# Editing a nanobody against phosphoribosylglycinamide formyltransferase 1

The target was phosphoribosylglycinamide formyltransferase 1 from a Bdellovibrionales bacterium.

Target sequence: MKRVLILASGEGTTCEYLLKLVETKALNLQVDSVVVDRVCGAIDVAKKFSVPCAIIQPVKGIDRKYWDQKLLQFLKAAKPDYIILLGFLRQISPSIVQTFPQRIINTHPSLLPAYGGKGMYGLRIHQKVLANKEKTTGITIHYVDENYDSGKIIAQKELAVKSTETPEALERRVKKIEKEFLFETLQKILN

Starting nanobody, numbered sequentially along the chain: EVQLVESGGGLVQPGGSLRLSCAASGFTVSRSDMAWFRQAPGKEREGVSGIFPRLGLKYYADSVKGRFTISSDNAKNTVYLQMNSLRPEDTAVYYCARSEYYIGGELDLSNFQYWGKGTLVTVSS

The predicted pose of the binder on its target:
Amino acid sequence: MKRVLILASGEGTTCEYLLKLVETKALNLQVDSVVVDRVCGAIDVAKKFSVPCAIIQPVKGIDRKYWDQKLLQFLKAAKPDYIILLGFLRQISPSIVQTFPQRIINTHPSLLPAYGGKGMYGLRIHQKVLANKEKTTGITIHYVDENYDSGKIIAQKELAVKSTETPEALERRVKKIEKEFLFETLQKILN
Amino acid sequence: EVQLVESGGGLVQPGGSLRLSCAASGFTVSRSDMAWFRQAPGKEREGVSGIFPRLGLKYYADSVKGRFTISSDNAKNTVYLQMNSLRPEDTAVYYCARSEYYIGGELDLSNFQYWGKGTLVTVSS
């Protein structure tokens, strides 16, 4: 059984989805901790499922490298088999990537390399997809490297764009499919 | 119900040693961020040392580094503070505290939700 850590920055809806699957034994993983970079809903999700939570927040006025080293210290001590980013908004530092080569997994709501990179997250992706009149979009699950959204692709799923959708409707539909696709992918690679 | 019971305080001469114990119940020490704080007369309560036993992470205030050692016995659900080379300025009430979350080694009062009643340490000739 693989031991994993979940990193999150938000409400934790995908985290909650996966933790339900772990609890019911539909997904064969051990989630050792949820790690957050801010006070957010994922803390309450972790508590709901009795998963330990770490809150490793940047300190105002202190160099970003201090935070990077605090996070790295925790990850090295935890010794996870994999690290799964679920709505984690901060870039993973090169030192962390180098410590966990091909063990940090992210999901991105586009067909990477399209609509990837710095600043491309959340509703903004779907707004641009619709503005560009794309016929398809998708979800990419990939390993994290030192750059935003540029690591080795593990799997992709394509889906059609409905020309009359609002960005919010597209986002809801993509998020639903993303959860199922992530579950299927994790079963295949971490079983 | 969470309970934290400190013991081991007392009167000691400068340069002496004491070992404080914090017996915990109602939760598992090994999965908690545990800490010692102290409050000297007329001063604000300040962080001394902390431990996250599950991952073996330990941290110390600069004023006690090299003199104090934090440890845990997970089978006894107990945290210890070994205090060596004690100085008069170490005189304080020492409190055991627990956070439900790992806080990244931060000894800020607001990060700890559960507190013991304290044990007095007096360092005097």
């Amino acid at each position: 059984m693989k031991r994993v850590l979940i990193l999150a920055s938000g409400e934790g809806t995908t985290c909650e989805y996966l933790l339900k699957l772990v609890e019911t034994k539909a997904l064969n993983l051990q989630v050792d901790s949820v790690v957050v970079d801010r006070v957010c809903g994922a803390i309450d999700v972790a508590k709901k499922f009795s998963v330990p939570c770490a809150i490793i927040q940047p300190v105002k006025g202190i160099d970003r490298k201090y935070w990077d080293q605090k996070l790295l210290q925790f990850l090295k001590a935890a010794k996870p088999d994999y690290i799964i980013l679920l709505g984690f908004l901060r870039q993973i530092s090169p030192s962390i990537v180098q410590t966990f080569p091909q063990r940090i997994i992210n999901t991105h709501p586009s067909l990477l390399p399209a609509y990837g990179g710095k600043g491309m997250y959340g509703l903004r992706i779907h707004q641009k997809v619709l503005a560009n009149k794309e016929k398809t979009t998708g979800i990419t699950i990939h390993y994290v490297d030192e750059n935003y959204d540029s690591g080795k692709i593990i799997a992709q799923k394509e889906l059609a764009v409905k020309s009359t959708e609002t960005p919010e409707a597209l986002e809801r539909r993509v998020k639903k499919i993303e959860k199922e696709f992530l579950f299927e992918t994790l079963q295949k690679i971490l079983n | 119900e969470v309970q934290l019971v400190e013991s081991g305080g007392g009167l000691v001469q400068p340069g002496g040693s004491l070992r404080l114990s914090c017996a915990a119940s109602g939760f598992t020490v090994s999965r908690s961020d545990m800490a010692w704080f102290r409050q000297a007369p007329g001063k604000e309560r300040e962080g001394v040392s902390g431990i996250f036993p599950r991952l073996g992470l330990k941290y110390y205030a600069d004023s006690v580094k090299g003199r104090f050692t934090i440890s845990s016995d997970n089978a006894k659900n107990t945290v210890y503070l070994q205090m060596n080379s004690l100085r008069p300025e170490d005189t304080a009430v020492y409190y055991c505290a627990r956070s439900e979350y790992y806080i990244g080694g931060e000894l800020d009062l607001s990060n700890f939700q559960y507190w013991g009643k304290g044990t007095l340490v007096t360092v005097s000739s």

Every structure and outcome here was computed, and none was measured.

## Step 1: Phe52Ile, Tyr101Lys, Gly104Lys

In the starting nanobody, the initial baseline, Phe52 of CDR2 grazed target Phe74. In CDR3, Tyr101 lay against target Ile43, Cys53 and Ile55, and the Gly104 backbone hydrogen-bonded to target Lys70.

Carrying Phe52Ile, Tyr101Lys and Gly104Lys, the binder fell far below the baseline in predicted binding, and no reliable pose emerged. The lysines may have been unwelcome, one facing a nonpolar patch and the other a like charge.

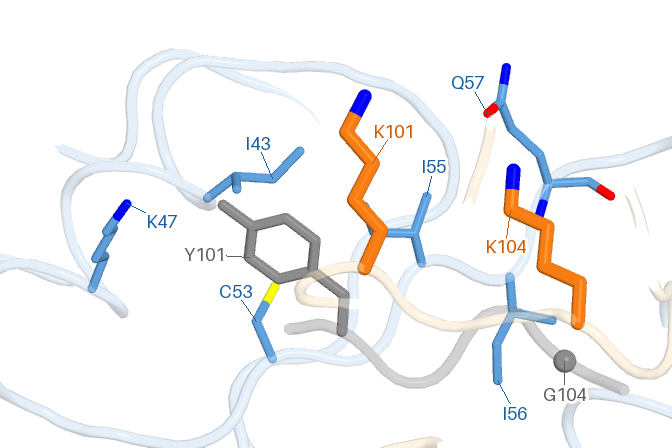
Tyr101Lys and Gly104Lys laid onto the baseline pose near target Ile43, Cys53 and Ile55, with old side chains gray, new ones orange and target residues blue. These views use one predicted model apiece and draw its polar contacts as dashes; the text goes by what most predictions agree on, which may be fewer bonds.

## Step 2: Arg31Met, Glu106Phe

Arg31 of CDR1 had no consistent partner, while Glu106 of CDR3 hydrogen-bonded to target Tyr66.

The pair amounted to a downgrade in predicted binding. Met31 brushed target Pro52 and Phe106 rested on target Val59 and Tyr66, but the hydrogen bonds from binder positions 104 and 106 disappeared. The new packing apparently did not repay that loss.

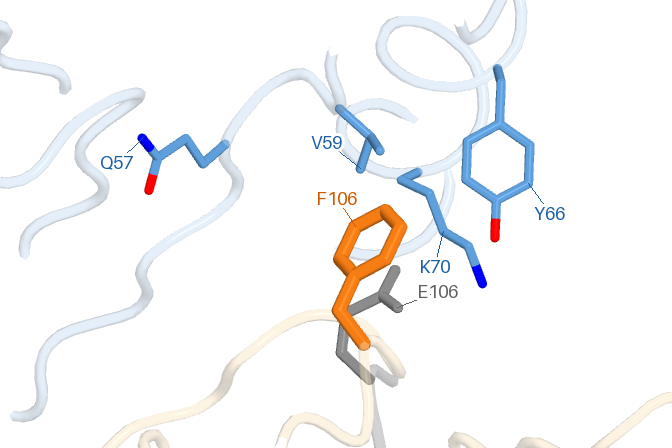
Glu106Phe with target Val59, Tyr66 and Lys70.

## Step 3: Arg54His, Leu55Phe, Tyr102Arg

In CDR2, Arg54 hydrogen-bonded to target Ser33 and leaned on Pro52, while Leu55 covered Phe74, Ala77 and Ala78 on a target helix. Tyr102 of CDR3 formed backbone-to-backbone hydrogen bonds with target strand residues Cys53 and Ile55, and packed against Ala54, Ile56 and Phe74.

The modelled interaction was essentially unaffected, and the baseline was kept. The pose shifted, however. His54 only grazed the target, Arg102 merely packed against target Ile55, and binder Glu100 lost its salt bridge to target Lys47. In exchange, Phe55 kept the helix contacts and reached target Asp32 and Ser33, while binder Arg31 paired with Asp32. Gains and losses seemingly cancelled.

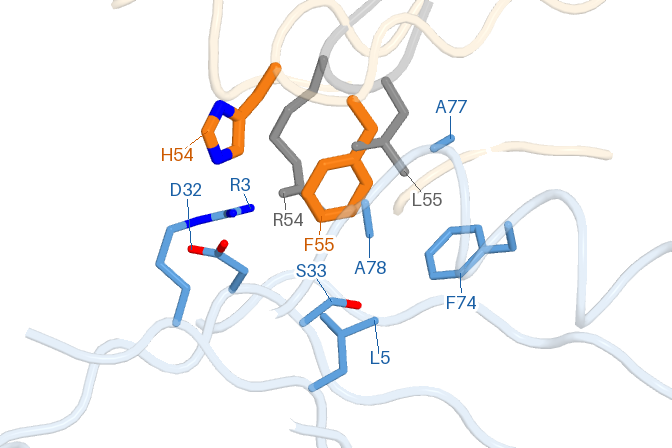
Leu55Phe and Arg54His with target Asp32, Ser33, Phe74, Ala77 and Ala78.

## Step 4: Arg31Asn, Ile103Leu

Binder Arg31 lacked a steady contact, and Ile103 of CDR3 only skimmed target Ile55.

The computation gave tighter binding, and this variant became the baseline. Asn31 lightly touched target Pro52, while Leu103 settled against target Ile55. Leucine branches farther from the backbone than isoleucine and may have fitted better, although neither edit was tested alone.

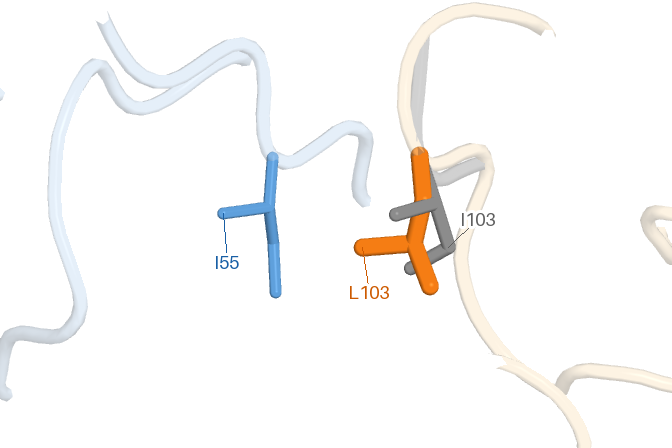
Ile103Leu beside target Ile55.

## Step 5: Phe52Asn, Leu55His, Leu57Phe

All three CDR2 residues faced the target helix: Phe52 grazed Phe74, Leu55 covered Phe74, Ala77 and Ala78, and Leu57 met Gln73 and Ala77.

This binder greatly underperformed the baseline in predicted binding and could not be placed confidently. Asparagine and histidine probably brought too much polarity to a greasy surface.

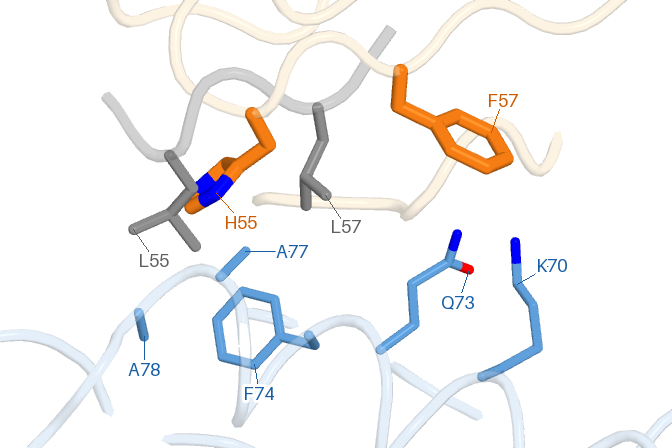
Leu55His and Leu57Phe with target Gln73, Phe74, Ala77 and Ala78.

## Step 6: Asn31Phe, Leu55Ala, Tyr102Arg

Binder Asn31 brushed target Pro52, Leu55 sat on the target helix, and Tyr102 paired with the target strand.

The set was a large predicted downgrade, with no dependable pose. Arg102 had been tolerated alongside Phe55 in step 3, so tiny Ala55 may have left too little packing to compensate. Phe31 could also have contributed.

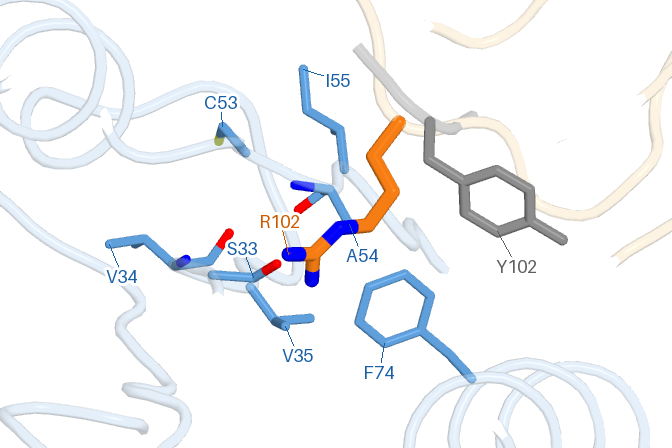
Tyr102Arg laid onto the baseline pose near target Cys53, Ala54, Ile55 and Phe74.

## Step 7: Leu55Pro, Leu103Met, Gly105Asn

Binder Leu55 contacted target Phe74, Ala77 and Ala78. In CDR3, Leu103 rested on target Ile55 and Gly105 grazed target Lys70.

The predicted interaction suffered severely, and the pose became uncertain. Proline restricts the backbone and glycine frees it, so adding one and removing the other might have distorted both loops.

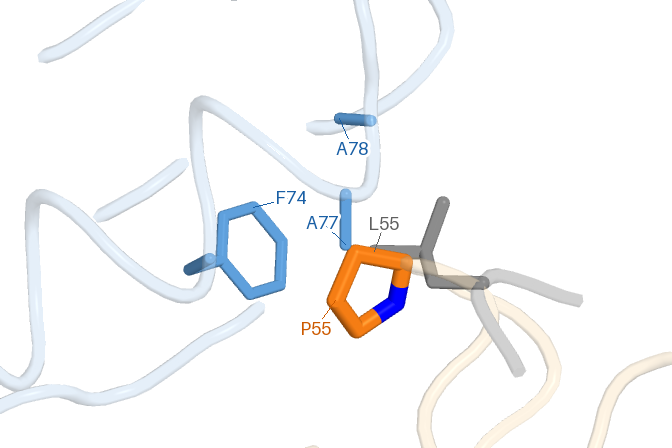
Leu55Pro with target Phe74, Ala77 and Ala78.

## Step 8: Tyr101Trp, Tyr102Ile, Gly104Tyr

Binder Tyr101 packed against target Ile43, Cys53 and Ile55, Tyr102 paired with the strand, and the Gly104 backbone bonded to target Lys70.

Computed binding was far weaker, and no convincing complex formed. All the replacements could pack against nonpolar surfaces, so shape was a likelier problem than polarity.

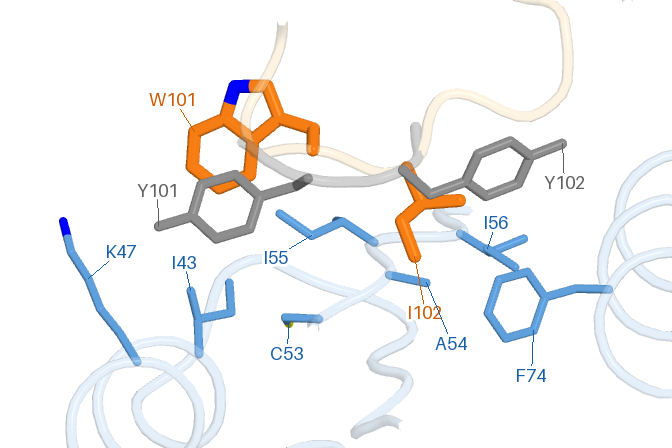
Tyr102Ile and Tyr101Trp laid onto the baseline pose near target Ile43, Cys53, Ile55 and Phe74.

## Step 9: Leu57Ser, Glu106Ala

Binder Leu57 lay against target Gln73 and Ala77. In this baseline, Glu106 both hydrogen-bonded to target Tyr66 and formed a salt bridge with Lys70.

With these edits, the binder trailed the baseline badly in predicted binding and lacked a trustworthy pose. The shorter side chains presumably surrendered both packing and charge pairing along the helix.

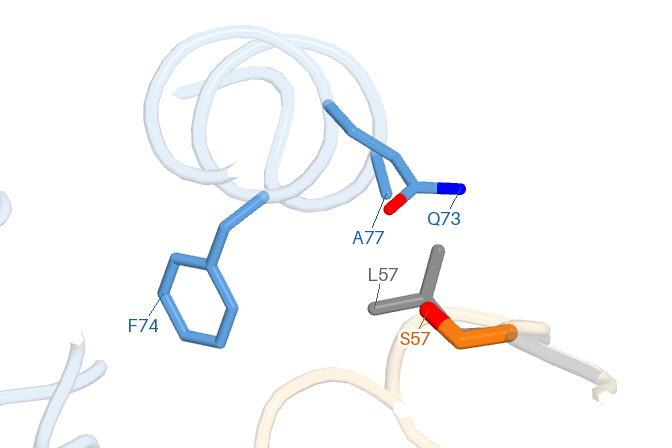
Leu57Ser laid onto the baseline pose near target Gln73, Phe74 and Ala77.

## Step 10: Arg54Ala, Tyr102Ala

Binder Arg54 hydrogen-bonded to target Ser33 and the Asp32 backbone, and leaned on Pro52. The Tyr102 side chain met target Ala54, Ile56 and Phe74.

The two alanines were a steep downgrade in modelled binding, leaving the pose unresolved. Alanine can still make backbone hydrogen bonds, which suggested that one or both large side chains helped hold this pose.

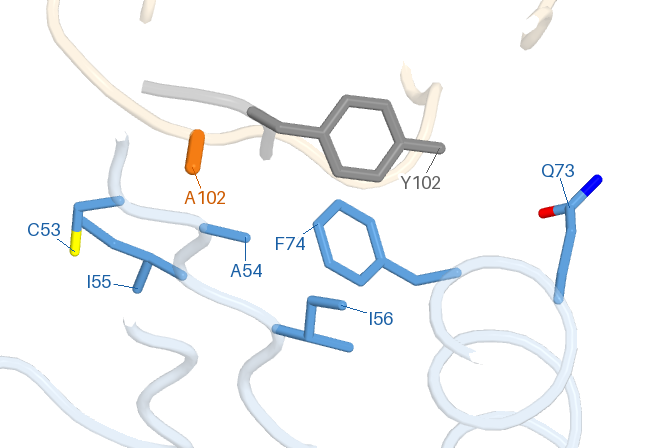
Tyr102Ala laid onto the baseline pose near target Ala54, Ile56 and Phe74.

## Step 11: Leu55Arg, Leu103Val

Binder Leu55 covered the nonpolar face of the target helix, and Leu103 touched Ile55 on the target strand.

The computed interaction suffered greatly, with no reliable placement. Arginine would have put a charge against phenylalanine and alanines, while valine may have been too short to reach the strand.

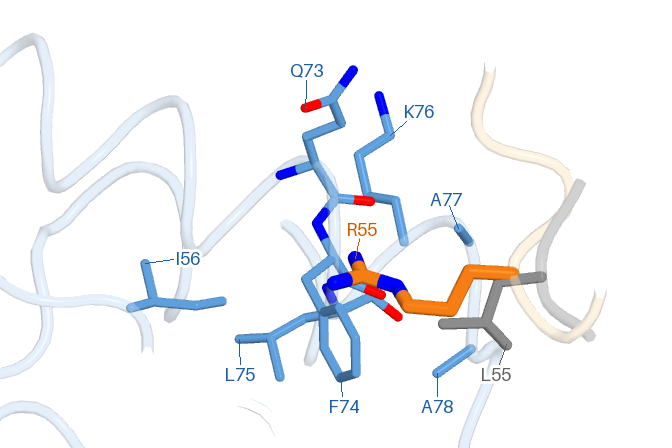
Leu55Arg laid onto the baseline pose near target Phe74, Ala77 and Ala78.

## Step 12: Leu55Asn, Tyr101Gly

Binder Leu55 rested on target Phe74, Ala77 and Ala78, and Tyr101 on target Ile43, Cys53 and Ile55.

The prediction was much weaker binding, without a credible pose. Asparagine is close to leucine in size but polar, and glycine has no side chain, so both patches probably lost hydrophobic cover.

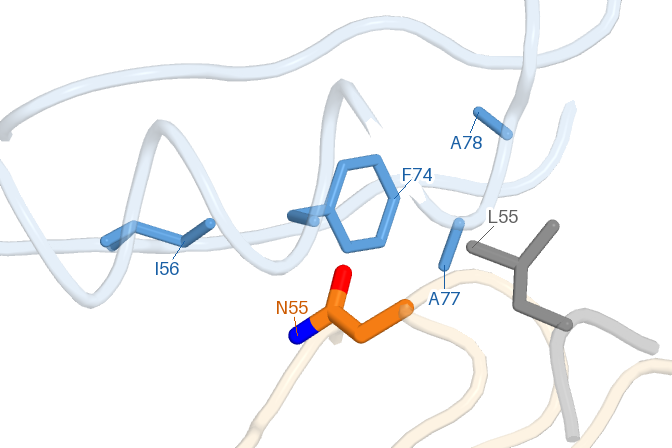
Leu55Asn laid onto the baseline pose near target Phe74, Ala77 and Ala78.

## Step 13: Arg54Lys, Tyr101Trp, Glu106Arg

Binder Arg54 bonded to target Asp32 and Ser33, Tyr101 covered the patch around target Ile43, and Glu106 engaged target Tyr66 and Lys70.

This variant ranked far behind the baseline in predicted binding, and its position was uncertain. Arg106 plausibly turned attraction to target Lys70 into repulsion, though the other edits may have shared the blame.

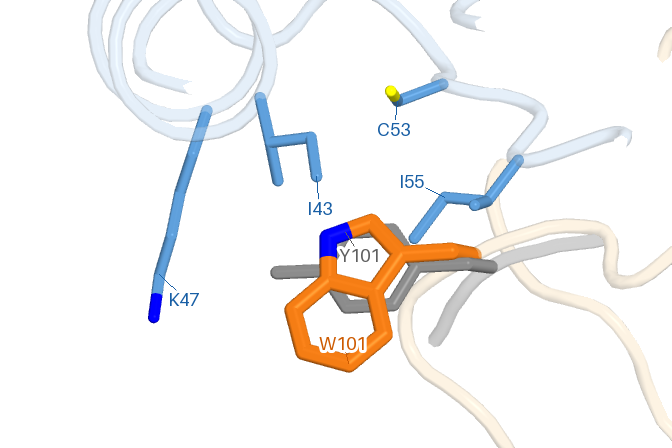
Tyr101Trp with target Ile43, Lys47, Cys53 and Ile55.

## Step 14: Leu55Ile, Asp108Arg, Gln113Asp

Binder Leu55 packed against target Phe74, Ala77 and Ala78. Neither Asp108 nor Gln113, both in CDR3, touched the target consistently.

Together the edits were a large upgrade to predicted binding, and they entered the baseline. Binder Ile55 kept the same partners, while Arg108 and Asp113 made no steady contact. Elsewhere, binder Phe52 now packed against target Pro52 and Phe74, and Asn31 against Pro52, although Arg54 lost its bond to target Ser33. The loops may have seated more snugly, but the contacts did not reveal which edit was responsible.

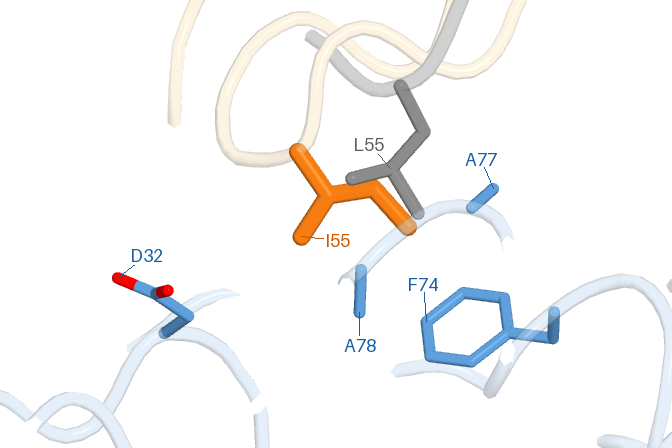
Leu55Ile with target Phe74, Ala77 and Ala78.

## Step 15: Ser30His, Tyr101Pro

Ser30 of CDR1 skimmed target Pro52, and binder Tyr101 lay against target Ile43, Cys53 and Ile55.

The predicted interaction suffered, so the baseline stood. His30 found no steady partner, and Pro101 kept target Cys53 and Ile55 but lost Ile43. Binder Arg54 gained a salt bridge to target Asp32, but Glu100 lost its own to Lys47, and Leu57 slipped off Phe74. Proline's small ring probably preserved only part of tyrosine's role.

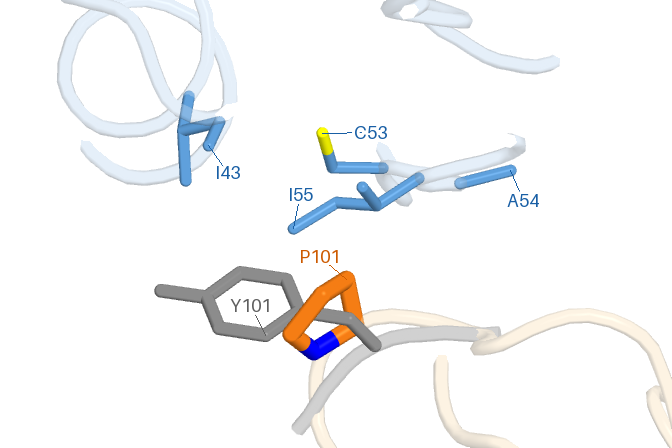
Tyr101Pro with target Ile43, Cys53 and Ile55.

## Step 16: Ile55Arg, Tyr102Ser

Binder Ile55 and Tyr102 both touched target Phe74, with Tyr102 also pairing along the strand.

Binding was computed to be far weaker, and no firm pose remained. A charged residue and a small polar one likely stripped the hydrophobic packing from around Phe74.

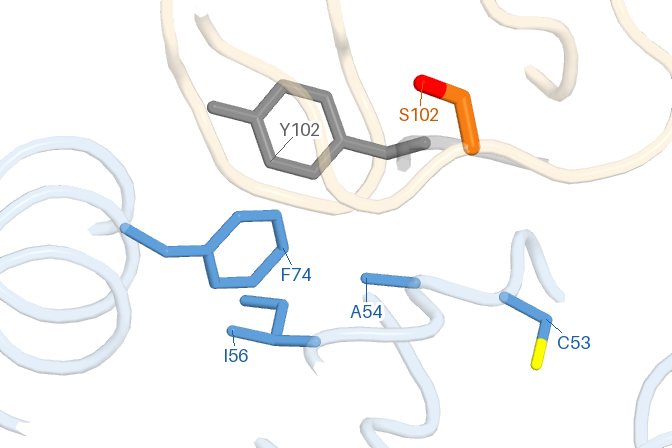
Tyr102Ser laid onto the baseline pose near target Ala54, Ile56 and Phe74.

## Step 17: Val29Ile, Asn31Leu, Lys58Thr

Binder Asn31 packed against target Pro52, whereas Val29 of CDR1 and Lys58 of CDR2 had no steady partners.

Carrying these edits, the binder outperformed the baseline in predicted binding and replaced it. Leu31 spread across target loop residues Ser50, Val51 and Pro52, and binder Arg54 gained a salt bridge to target Asp32. Ile29 and Thr58 made no lasting contact. Leucine's wider nonpolar contact was a plausible cause, though it was not isolated.

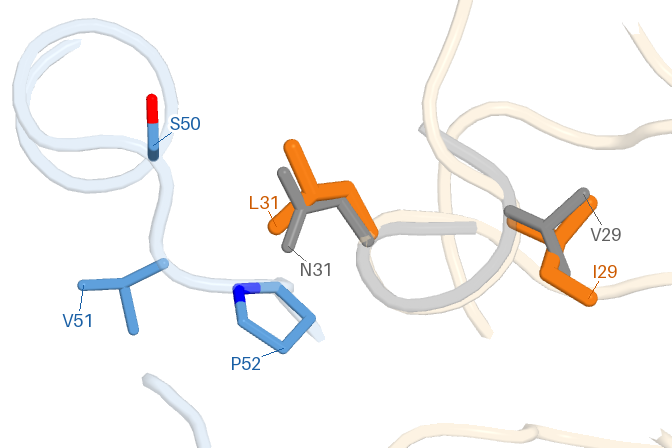
Asn31Leu and Val29Ile with target Ser50, Val51 and Pro52.

## The final design

The best design combined steps 4, 14 and 17, differing from the start by Val29Ile, Arg31Leu, Leu55Ile, Lys58Thr, Ile103Leu, Asp108Arg and Gln113Asp. It was predicted to bind far better than the starting nanobody, with a confidently modelled interface.

Final sequence: EVQLVESGGGLVQPGGSLRLSCAASGFTISLSDMAWFRQAPGKEREGVSGIFPRIGLTYYADSVKGRFTISSDNAKNTVYLQMNSLRPEDTAVYYCARSEYYLGGELRLSNFDYWGKGTLVTVSS

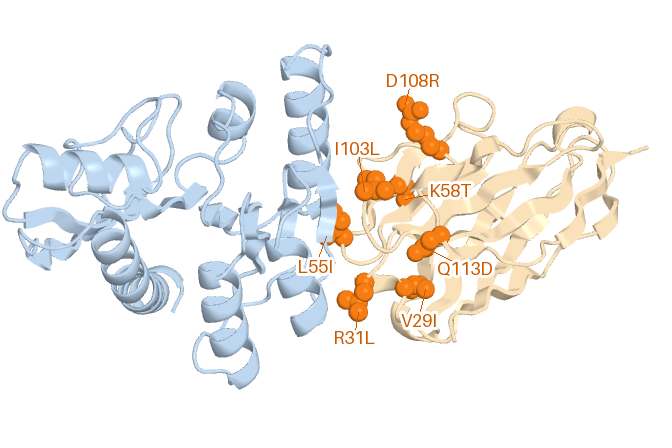
The final complex, with the target pale blue, the binder pale orange and side chains that differ from the start as orange spheres.

## What this target wants from a binder

The predictions favored hydrophobic cover of the target helix around Phe74, Ala77 and Ala78, supplied by binder Phe52, Ile55 and Leu57. Position 55 suited a sizeable nonpolar side chain: leucine, isoleucine or, in a shifted pose, phenylalanine. Every variant with alanine, proline, asparagine, histidine or arginine there fared far worse.

Along the target strand, the models favored Tyr101 reaching to target Ile43, Tyr102 pairing backbones with target Cys53 and Ile55, and Leu103 packing alongside. Only one variant lacking either tyrosine matched its baseline, and its pose had moved. Leucine at binder position 31 suited the target loop around Pro52.

Around this core, the predictions favored complementary polar partners: binder Arg54 for target Asp32, Glu100 for Lys47, the Gly104 backbone for Lys70, and Glu106 for Tyr66. They argued against putting charge on the helix's nonpolar face, adding bulk at position 104, or giving up the acid at 106. Because every step combined edits, these preferences remained inferences about individual positions.